Side-chain changes in an antibody Fv modelled against phosphoribosyl-AMP cyclohydrolase

The starting design was an antibody Fv whose VH and VL loops sat across a helix of bacterial phosphoribosyl-AMP cyclohydrolase and reached onto the surfaces beside it.

Target sequence: MSFIDQLKFNADGLIPAIVQEQATGRVLMMAWMNRASLEKTVETGKTWFWSRSRQKFWMKGESSGHVQVIKDLAFDCDGDTLLIQVEQTGAACHEGYQSCFFRSVGAGGDEPKVTEPRLEDPDAIYGKKS

Starting design: VH: QVQLQESGPGLVKPSETLSLTCTVSGFPVGKYINHWVRQAPGKGLEWLGVIADGAQTPYNTPFTSRLTISVDTSKNQFSLKLSSVTAADTAVYYCARQDLLSFDHWGQGTLVTVSS VL: EIVLTQSPDFQSVTPKEKVTITCRASQSILQFLHWYQQKPDQSPKLLIKHASKLESGIPSRFSGSGSGTDFTLTINSLEAEDAATYYCQQSFEYPWTFGQGTKLEIK

Predicted structure:
Amino acid sequence: MSFIDQLKFNADGLIPAIVQEQATGRVLMMAWMNRASLEKTVETGKTWFWSRSRQKFWMKGESSGHVQVIKDLAFDCDGDTLLIQVEQTGAACHEGYQSCFFRSVGAGGDEPKVTEPRLEDPDAIYGKKS
Amino acid sequence: QVQLQESGPGLVKPSETLSLTCTVSGFPVGKYINHWVRQAPGKGLEWLGVIADGAQTPYNTPFTSRLTISVDTSKNQFSLKLSSVTAADTAVYYCARQDLLSFDHWGQGTLVTVSS
Amino acid sequence: EIVLTQSPDFQSVTPKEKVTITCRASQSILQFLHWYQQKPDQSPKLLIKHASKLESGIPSRFSGSGSGTDFTLTINSLEAEDAATYYCQQSFEYPWTFGQGTKLEIK
Repeated sequence: MSFIDQLKFNADGLIPAIVQEQATGRVLMMAWMNRASLEKTVETGKTWFWSRSRQKFWMKGESSGHVQVIKDLAFDCDGDTLLIQVEQTGAACHEGYQSCFFRSVGAGGDEPKVTEPRLEDPDAIYGKKS
Repeated sequence: QVQLQESGPGLVKPSETLSLTCTVSGFPVGKYINHWVRQAPGKGLEWLGVIADGAQTPYNTPFTSRLTISVDTSKNQFSLKLSSVTAADTAVYYCARQDLLSFDHWGQGTLVTVSS
Repeated sequence: EIVLTQSPDFQSVTPKEKVTITCRASQSILQFLHWYQQKPDQSPKLLIKHASKLESGIPSRFSGSGSGTDFTLTINSLEAEDAATYYCQQSFEYPWTFGQGTKLEIK
């Protein structure tokens, strides 16, 4: 209601949402919300995003059961970016990692390397849904 | 006090463009999502679409080629254009404000008749 | 697109009765279902949002329930002023859709 009025959505009606695991401070992912997906997020207490390519709402974990339960919603000083602290069940990344940011190139832009262990087999996660 | 009011011609000839304006007060038009909904005489409610930014326009499927919804924040208004109208487009047209995924405020509605 | 099917289409009712109107969605829409009342020659009026949350200013005789595919609007003790057409509407995905309506008349 009131806080959404303070937000600045971009020219496409979108606002980026950075998702952070509350307990660890680990940034898990970033995705886009429009106003309606943010309203779904507030209503359900779970992260809902807007897919520009599919033109659809999607709830993180709707296929895998690995939902992101909202613990805090914050926005930056310009009101054009959301920071969402969540309790994450299972992997946030469809590749089975805790975070979608599992590859690093170092400060010099070196060859990418995986910087954390894979938590779950992607085939086991997504093979169970239909 | 939140209010929405539709305005525009009540009679439109077949094949022409239906053009309506919704003037809003009590809130900035750009801070809420605003929709057009219509109701043919004696029929149910039909969602037309929502004001969209950029290239993405969530309009109801039958209207995607004929419908344009736009906003004028300087006048606190948003508008509907529906091209190539027929008698099937005769309806009461409502503008409505979305808050928390429902339509909490509606205009009075304006009847548009498509007739020669 | 998501089809909402209301039942009944039409009902003649007696004041003080309990009235139940159903809305069935063609796929799960979670709790993203809203109810509106429309009296003759008037705009729709929001009654219930998110399946069960009563809108401010709506009499407590109105209630809503359900989730997933099956939803119910209940009027616990009908009053004469409740004669109207009732619509359900989903906001789960675009295009947003309405049920076909349920008309209540007073006997």

Residues are numbered sequentially along each chain, without an antibody numbering scheme. CDR-H3 lay against Ala36, Glu39 and Lys40 of the target helix, while CDR-H1 met the target's Arg35 and its N-terminal segment around Asp5. CDR-H2 approached the target loop bearing Ala11 and Gly13. The VL loops covered the helix from Lys40 to Thr44, along with the target's strand residues Trp48, Trp50 and Phe57. All structures here were computed, and every statement about binding is a prediction drawn from them, with nothing measured.

The first variant, VL Q31Y, was predicted to be severely damaging compared with the starting design. VL Gln31, in CDR-L1, had only grazed the target's Glu43 and Thr44, yet with tyrosine the Fv could not be placed reliably. Such light contact does little to explain the loss, although the ring may have been too bulky so near the helix. Glutamine was kept.

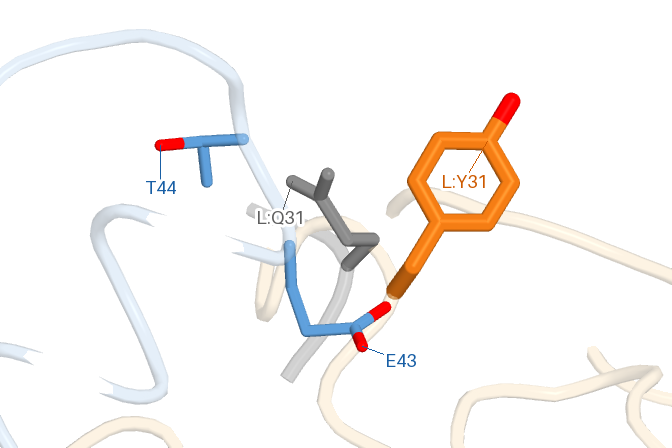
VL Q31Y beside target Glu43 and Thr44, with the old side chain in gray, the new one in orange and target residues in blue. These views use one predicted model apiece and draw its polar contacts as dashes; some don't hold up in repeat predictions, and the text doesn't count them.

VH Q98E, in CDR-H3, was expected to hurt. The original glutamine hydrogen-bonded to target Glu39, and the variant had no dependable binding geometry. Glutamate has nearly the same shape but lacks the amide donor, and its charge would probably repel that of Glu39. The starting design remained the running best.

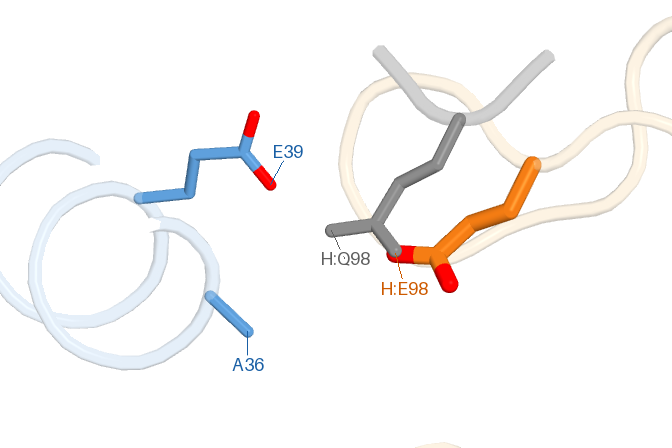
VH Q98E with target Ala36 and Glu39.

For VL Y94M, in CDR-L3, the prediction was a very harmful change. The tyrosine had rested against the target's Trp50 and Phe57, whereas methionine left the arrangement of the complex uncertain. A flexible chain, though hydrophobic, was probably a poor substitute for a flat ring against these aromatics. The mutation was dropped.

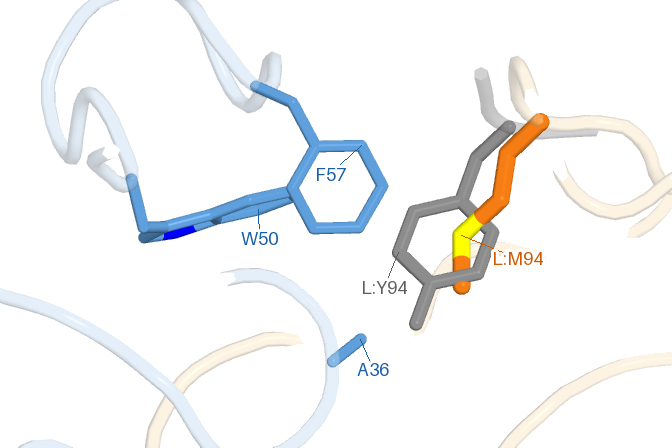
VL Y94M with target Ala36, Trp50 and Phe57.

In the same loop, VL F92H was predicted to be tolerated, with no real gain or loss. Histidine lay against target Trp48 as phenylalanine had, and the backbone still hydrogen-bonded to target Lys40, although VL Phe32 lost its packing against target Glu43. A smaller, more polar ring could apparently do much the same job. The running best kept phenylalanine.

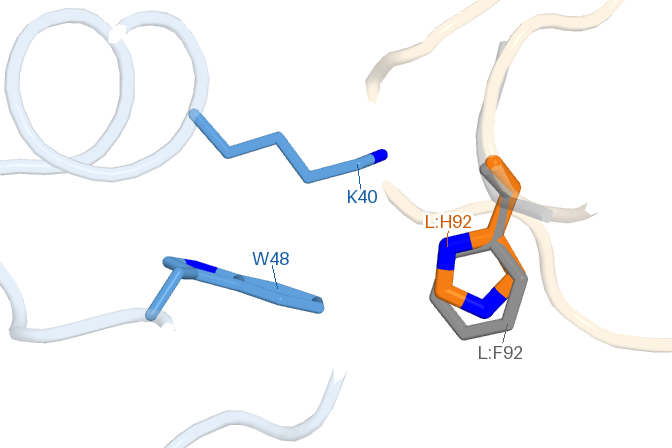
VL F92H beside target Lys40 and Trp48.

The CDR-H1 mutation VH K31L was expected to hurt badly. The lysine side chain had hydrogen-bonded to the backbone of target Asp5 and Leu7, while its own backbone bonded to target Arg35. With leucine, no trustworthy complex emerged. A hydrocarbon side chain cannot donate hydrogen bonds to backbone carbonyls, so the mutation probably removed an anchor on the N-terminal segment. Lysine stayed.

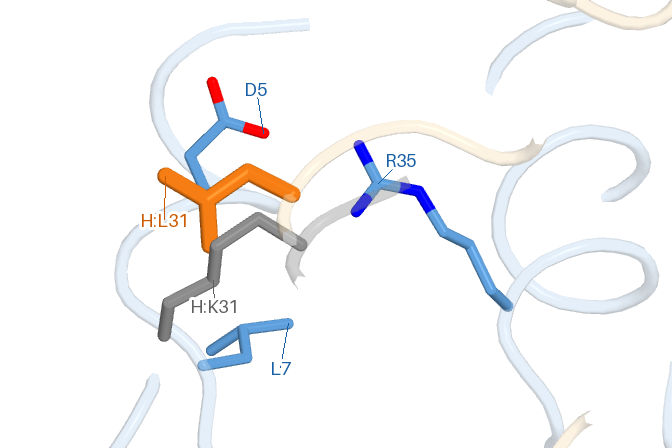
VH K31L with target Asp5, Leu7 and Arg35.

VH I33D, also in CDR-H1, was predicted to be advantageous and became the running best. Both isoleucine and aspartate packed against target Arg35, so the contacts alone did not explain the gain. A negative charge near the arginine may have been favorable, although no salt bridge was seen between them. Later variants carried VH Asp33.

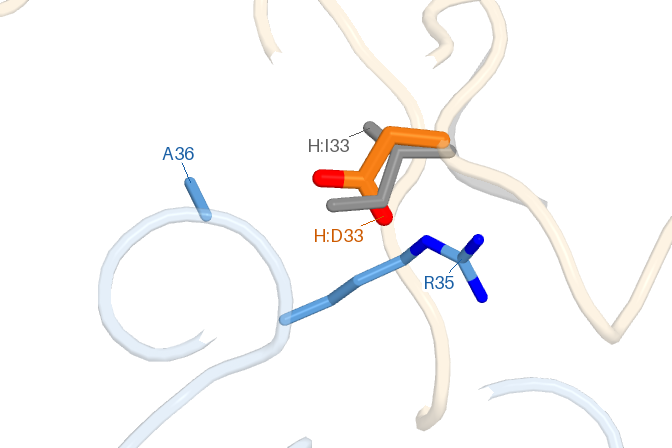
VH I33D beside target Arg35 and Ala36.

Against this new running best, VL E93M was predicted to be highly damaging and was set aside. The CDR-L3 glutamate had formed a salt bridge with target Lys56, and the methionine variant found no well-defined position on the target. Losing the charge pair was the likely cause, since methionine offers similar length but no charge.

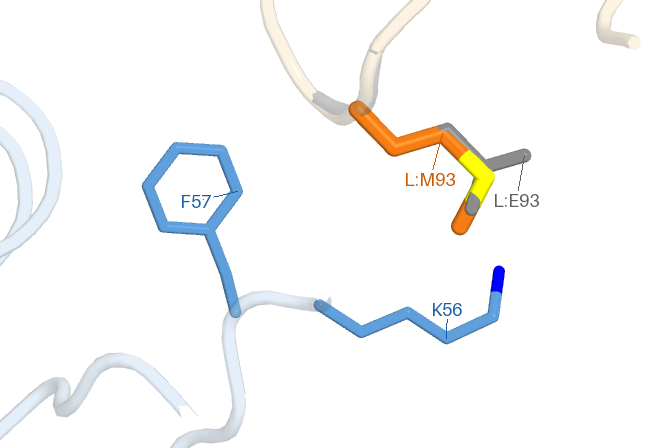
VL E93M laid onto the earlier design's pose, with target Lys56 and Phe57.

VH L101D, in CDR-H3, was expected to hurt greatly. Leucine had nestled against Ala36, Glu39 and Lys40 of the target helix, with its backbone hydrogen-bonded to Glu39. The aspartate variant could not be positioned with any certainty. It presumably gave up nonpolar packing while also bringing a carboxylate close to the target's glutamate. Leucine was retained.

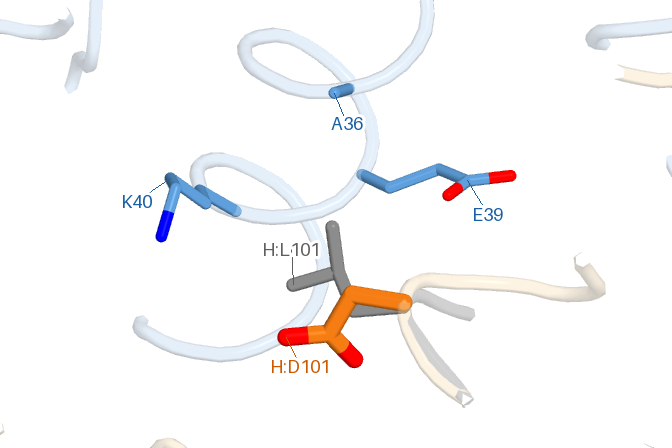
VH L101D superimposed on the earlier design's pose, with target Ala36, Glu39 and Lys40.

Back in CDR-H1, VH Y32L was predicted to be harmless but brought no benefit. Tyrosine hydrogen-bonded to target Asp5 and leaned on both Asp5 and Arg35, whereas leucine kept only the packing against Arg35. This suggested that the tyrosine's contacts with Asp5 were dispensable. The running best was unchanged.

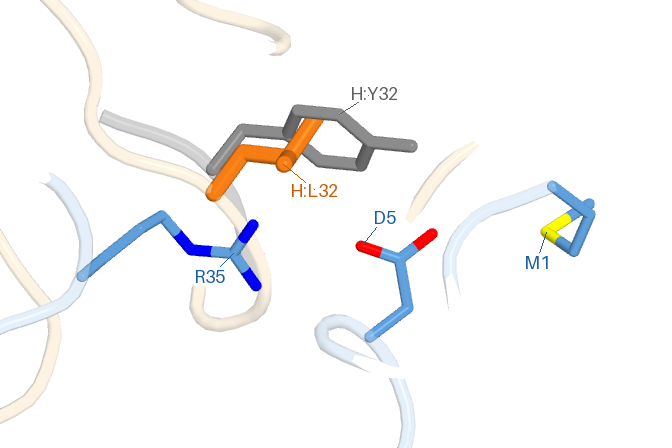
VH Y32L with target Met1, Asp5 and Arg35.

VL K53R, in CDR-L2, was expected neither to help nor to hurt. Arginine formed a salt bridge with target Glu43 just as lysine had, so either positively charged group seemed to suit this acidic spot on the helix. Lysine was carried forward.

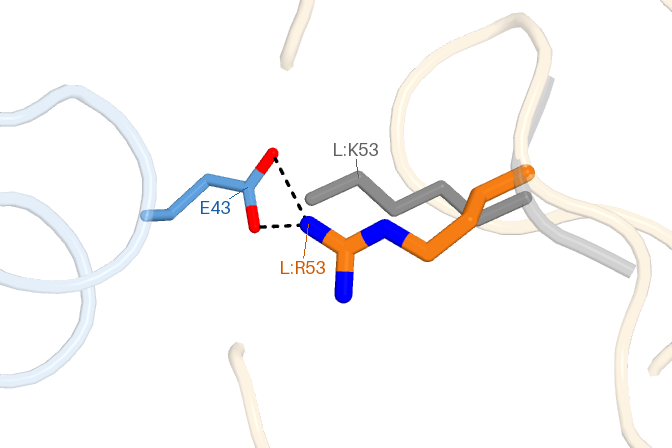
VL K53R beside target Glu43.

In CDR-L3, VL E93W was predicted to be severely harmful. It removed the glutamate that had paired with target Lys56, and the resulting complex was too uncertain to interpret. Tryptophan and methionine differ greatly in shape yet fared similarly, which pointed to the missing negative charge as the likely common cause. The running best kept glutamate.

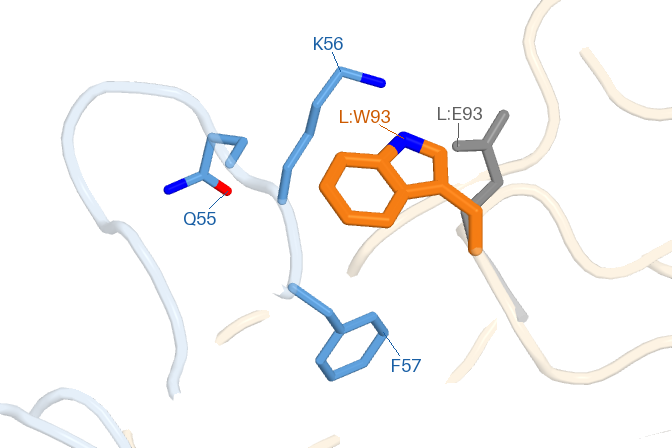
VL E93W overlaid on the earlier design's pose, with target Gln55, Lys56 and Phe57.

The CDR-H2 mutation VH D53V was predicted to be strongly advantageous. In the running best, the aspartate had lain against target Phe9. Valine kept that contact and also packed against target Arg35. A small branched hydrocarbon probably matched the phenyl ring and the arginine's aliphatic stem better, and it may have avoided the cost of stripping water from a carboxylate. Being near an arginine thus did not always call for an acid. This variant, with VH Asp33 and Val53, became the running best.

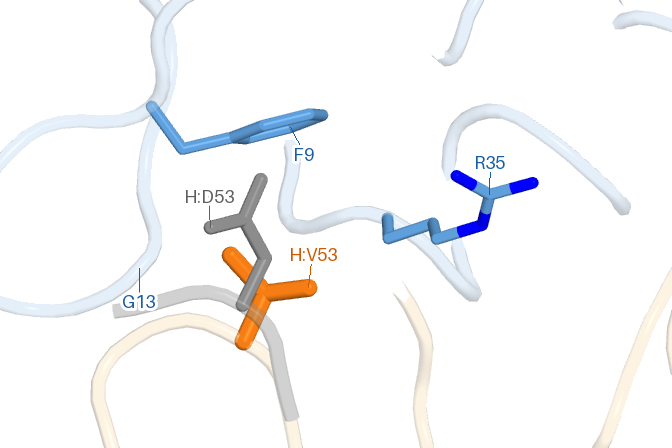
VH D53V with target Phe9, Gly13 and Arg35.

Further along CDR-H2, VH P58Q was expected to help. Proline had made no consistent contact with the target, whereas glutamine hydrogen-bonded to the target's strand residue Gln55. Its longer side chain and terminal amide probably supplied the reach and polarity that proline lacked. Elsewhere, VH Lys31 lost its hydrogen bond to the backbone of target Leu7, apparently an affordable cost. VH Gln58 joined Asp33 and Val53 in the running best.

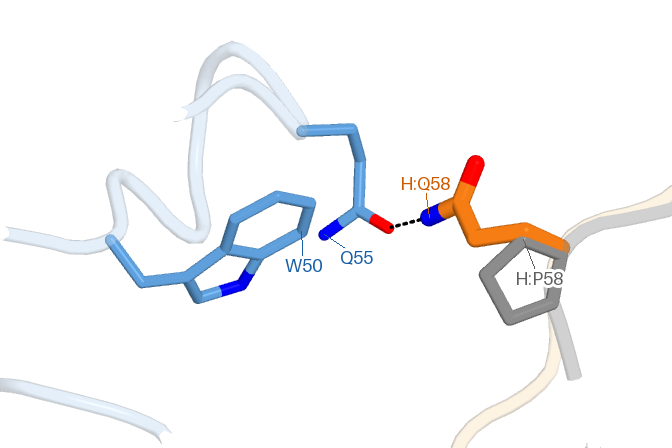
VH P58Q beside target Trp50 and Gln55.

VH G54A, in the same loop, was predicted to be neutral. Glycine had only brushed the target loop at Ala11, Asp12 and Gly13, while alanine settled against Ala11. There seemed to be room for a methyl group but little to gain from it, and glycine was retained.

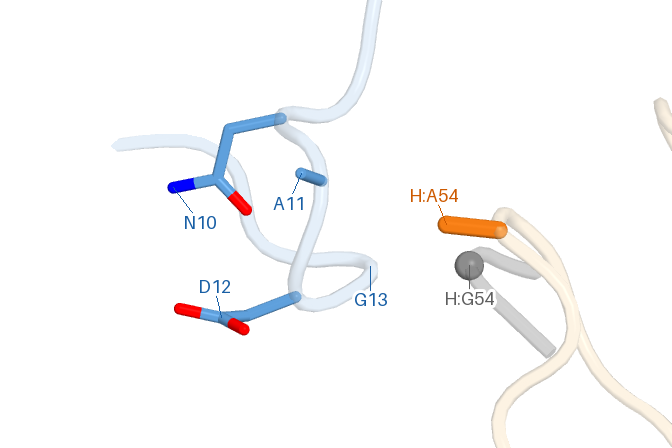
VH G54A with target Asn10, Ala11, Asp12 and Gly13.

The CDR-L3 mutation VL Y94I was predicted to be damaging. Isoleucine still touched target Trp50 and Phe57, and VL Trp96 even gained packing against Phe57, so the contacts did not account for the loss. Taken with the methionine variant, the result suggested that hydrophobicity was not enough here and that the broad face of tyrosine fitted the target's rings better. Tyrosine stayed.

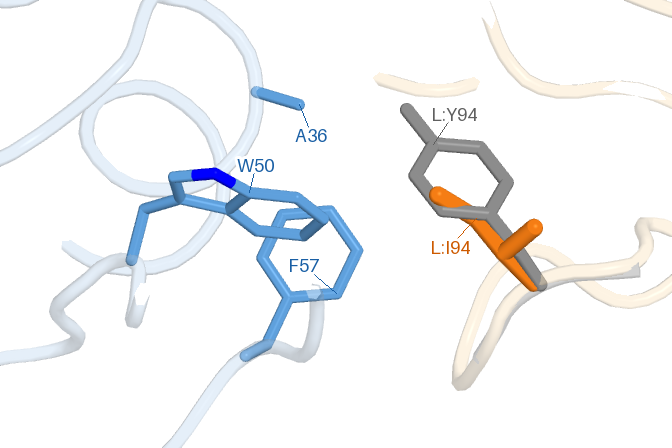
VL Y94I with target Ala36, Trp50 and Phe57.

The best design overall combined VH I33D, D53V and P58Q with an unchanged VL. It was predicted to bind far better than the starting design, and its interface was modelled with confidence.

Final design: VH: QVQLQESGPGLVKPSETLSLTCTVSGFPVGKYDNHWVRQAPGKGLEWLGVIAVGAQTQYNTPFTSRLTISVDTSKNQFSLKLSSVTAADTAVYYCARQDLLSFDHWGQGTLVTVSS VL: EIVLTQSPDFQSVTPKEKVTITCRASQSILQFLHWYQQKPDQSPKLLIKHASKLESGIPSRFSGSGSGTDFTLTINSLEAEDAATYYCQQSFEYPWTFGQGTKLEIK

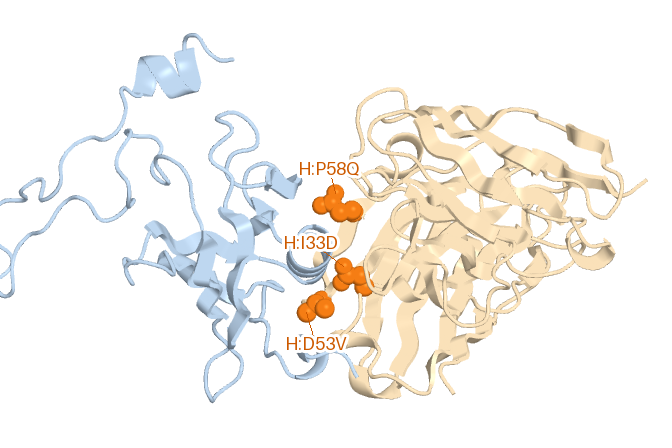
The whole final complex, with the target in pale blue, the Fv in pale orange and the side chains of VH I33D, D53V and P58Q as orange spheres.

On the target helix, the predictions favored nonpolar packing from VH Leu101 and a neutral hydrogen-bond donor, VH Gln98, beside target Glu39. An acid at either position was expected to hurt. VL Phe32 also covered the helix but was never varied, and either lysine or arginine at VL 53 paired with target Glu43. Around target Arg35, the preference was for aspartate over isoleucine at VH 33 but valine over aspartate at VH 53, where the side chain also met target Phe9.

Beyond the helix, the predictions favored lysine at VH 31 to reach the target backbone at Asp5, glutamine at VH 58 for target Gln55, glutamate at VL 93 for target Lys56, and tyrosine at VL 94 against target Trp50 and Phe57. Leucine at VH 32, alanine at VH 54 and histidine at VL 92 were tolerated without gain. The predictions argued against hydrophobic replacements for the charges at VH 31 and VL 93, a nonaromatic side chain at VL 94, and a bulky ring at VL 31.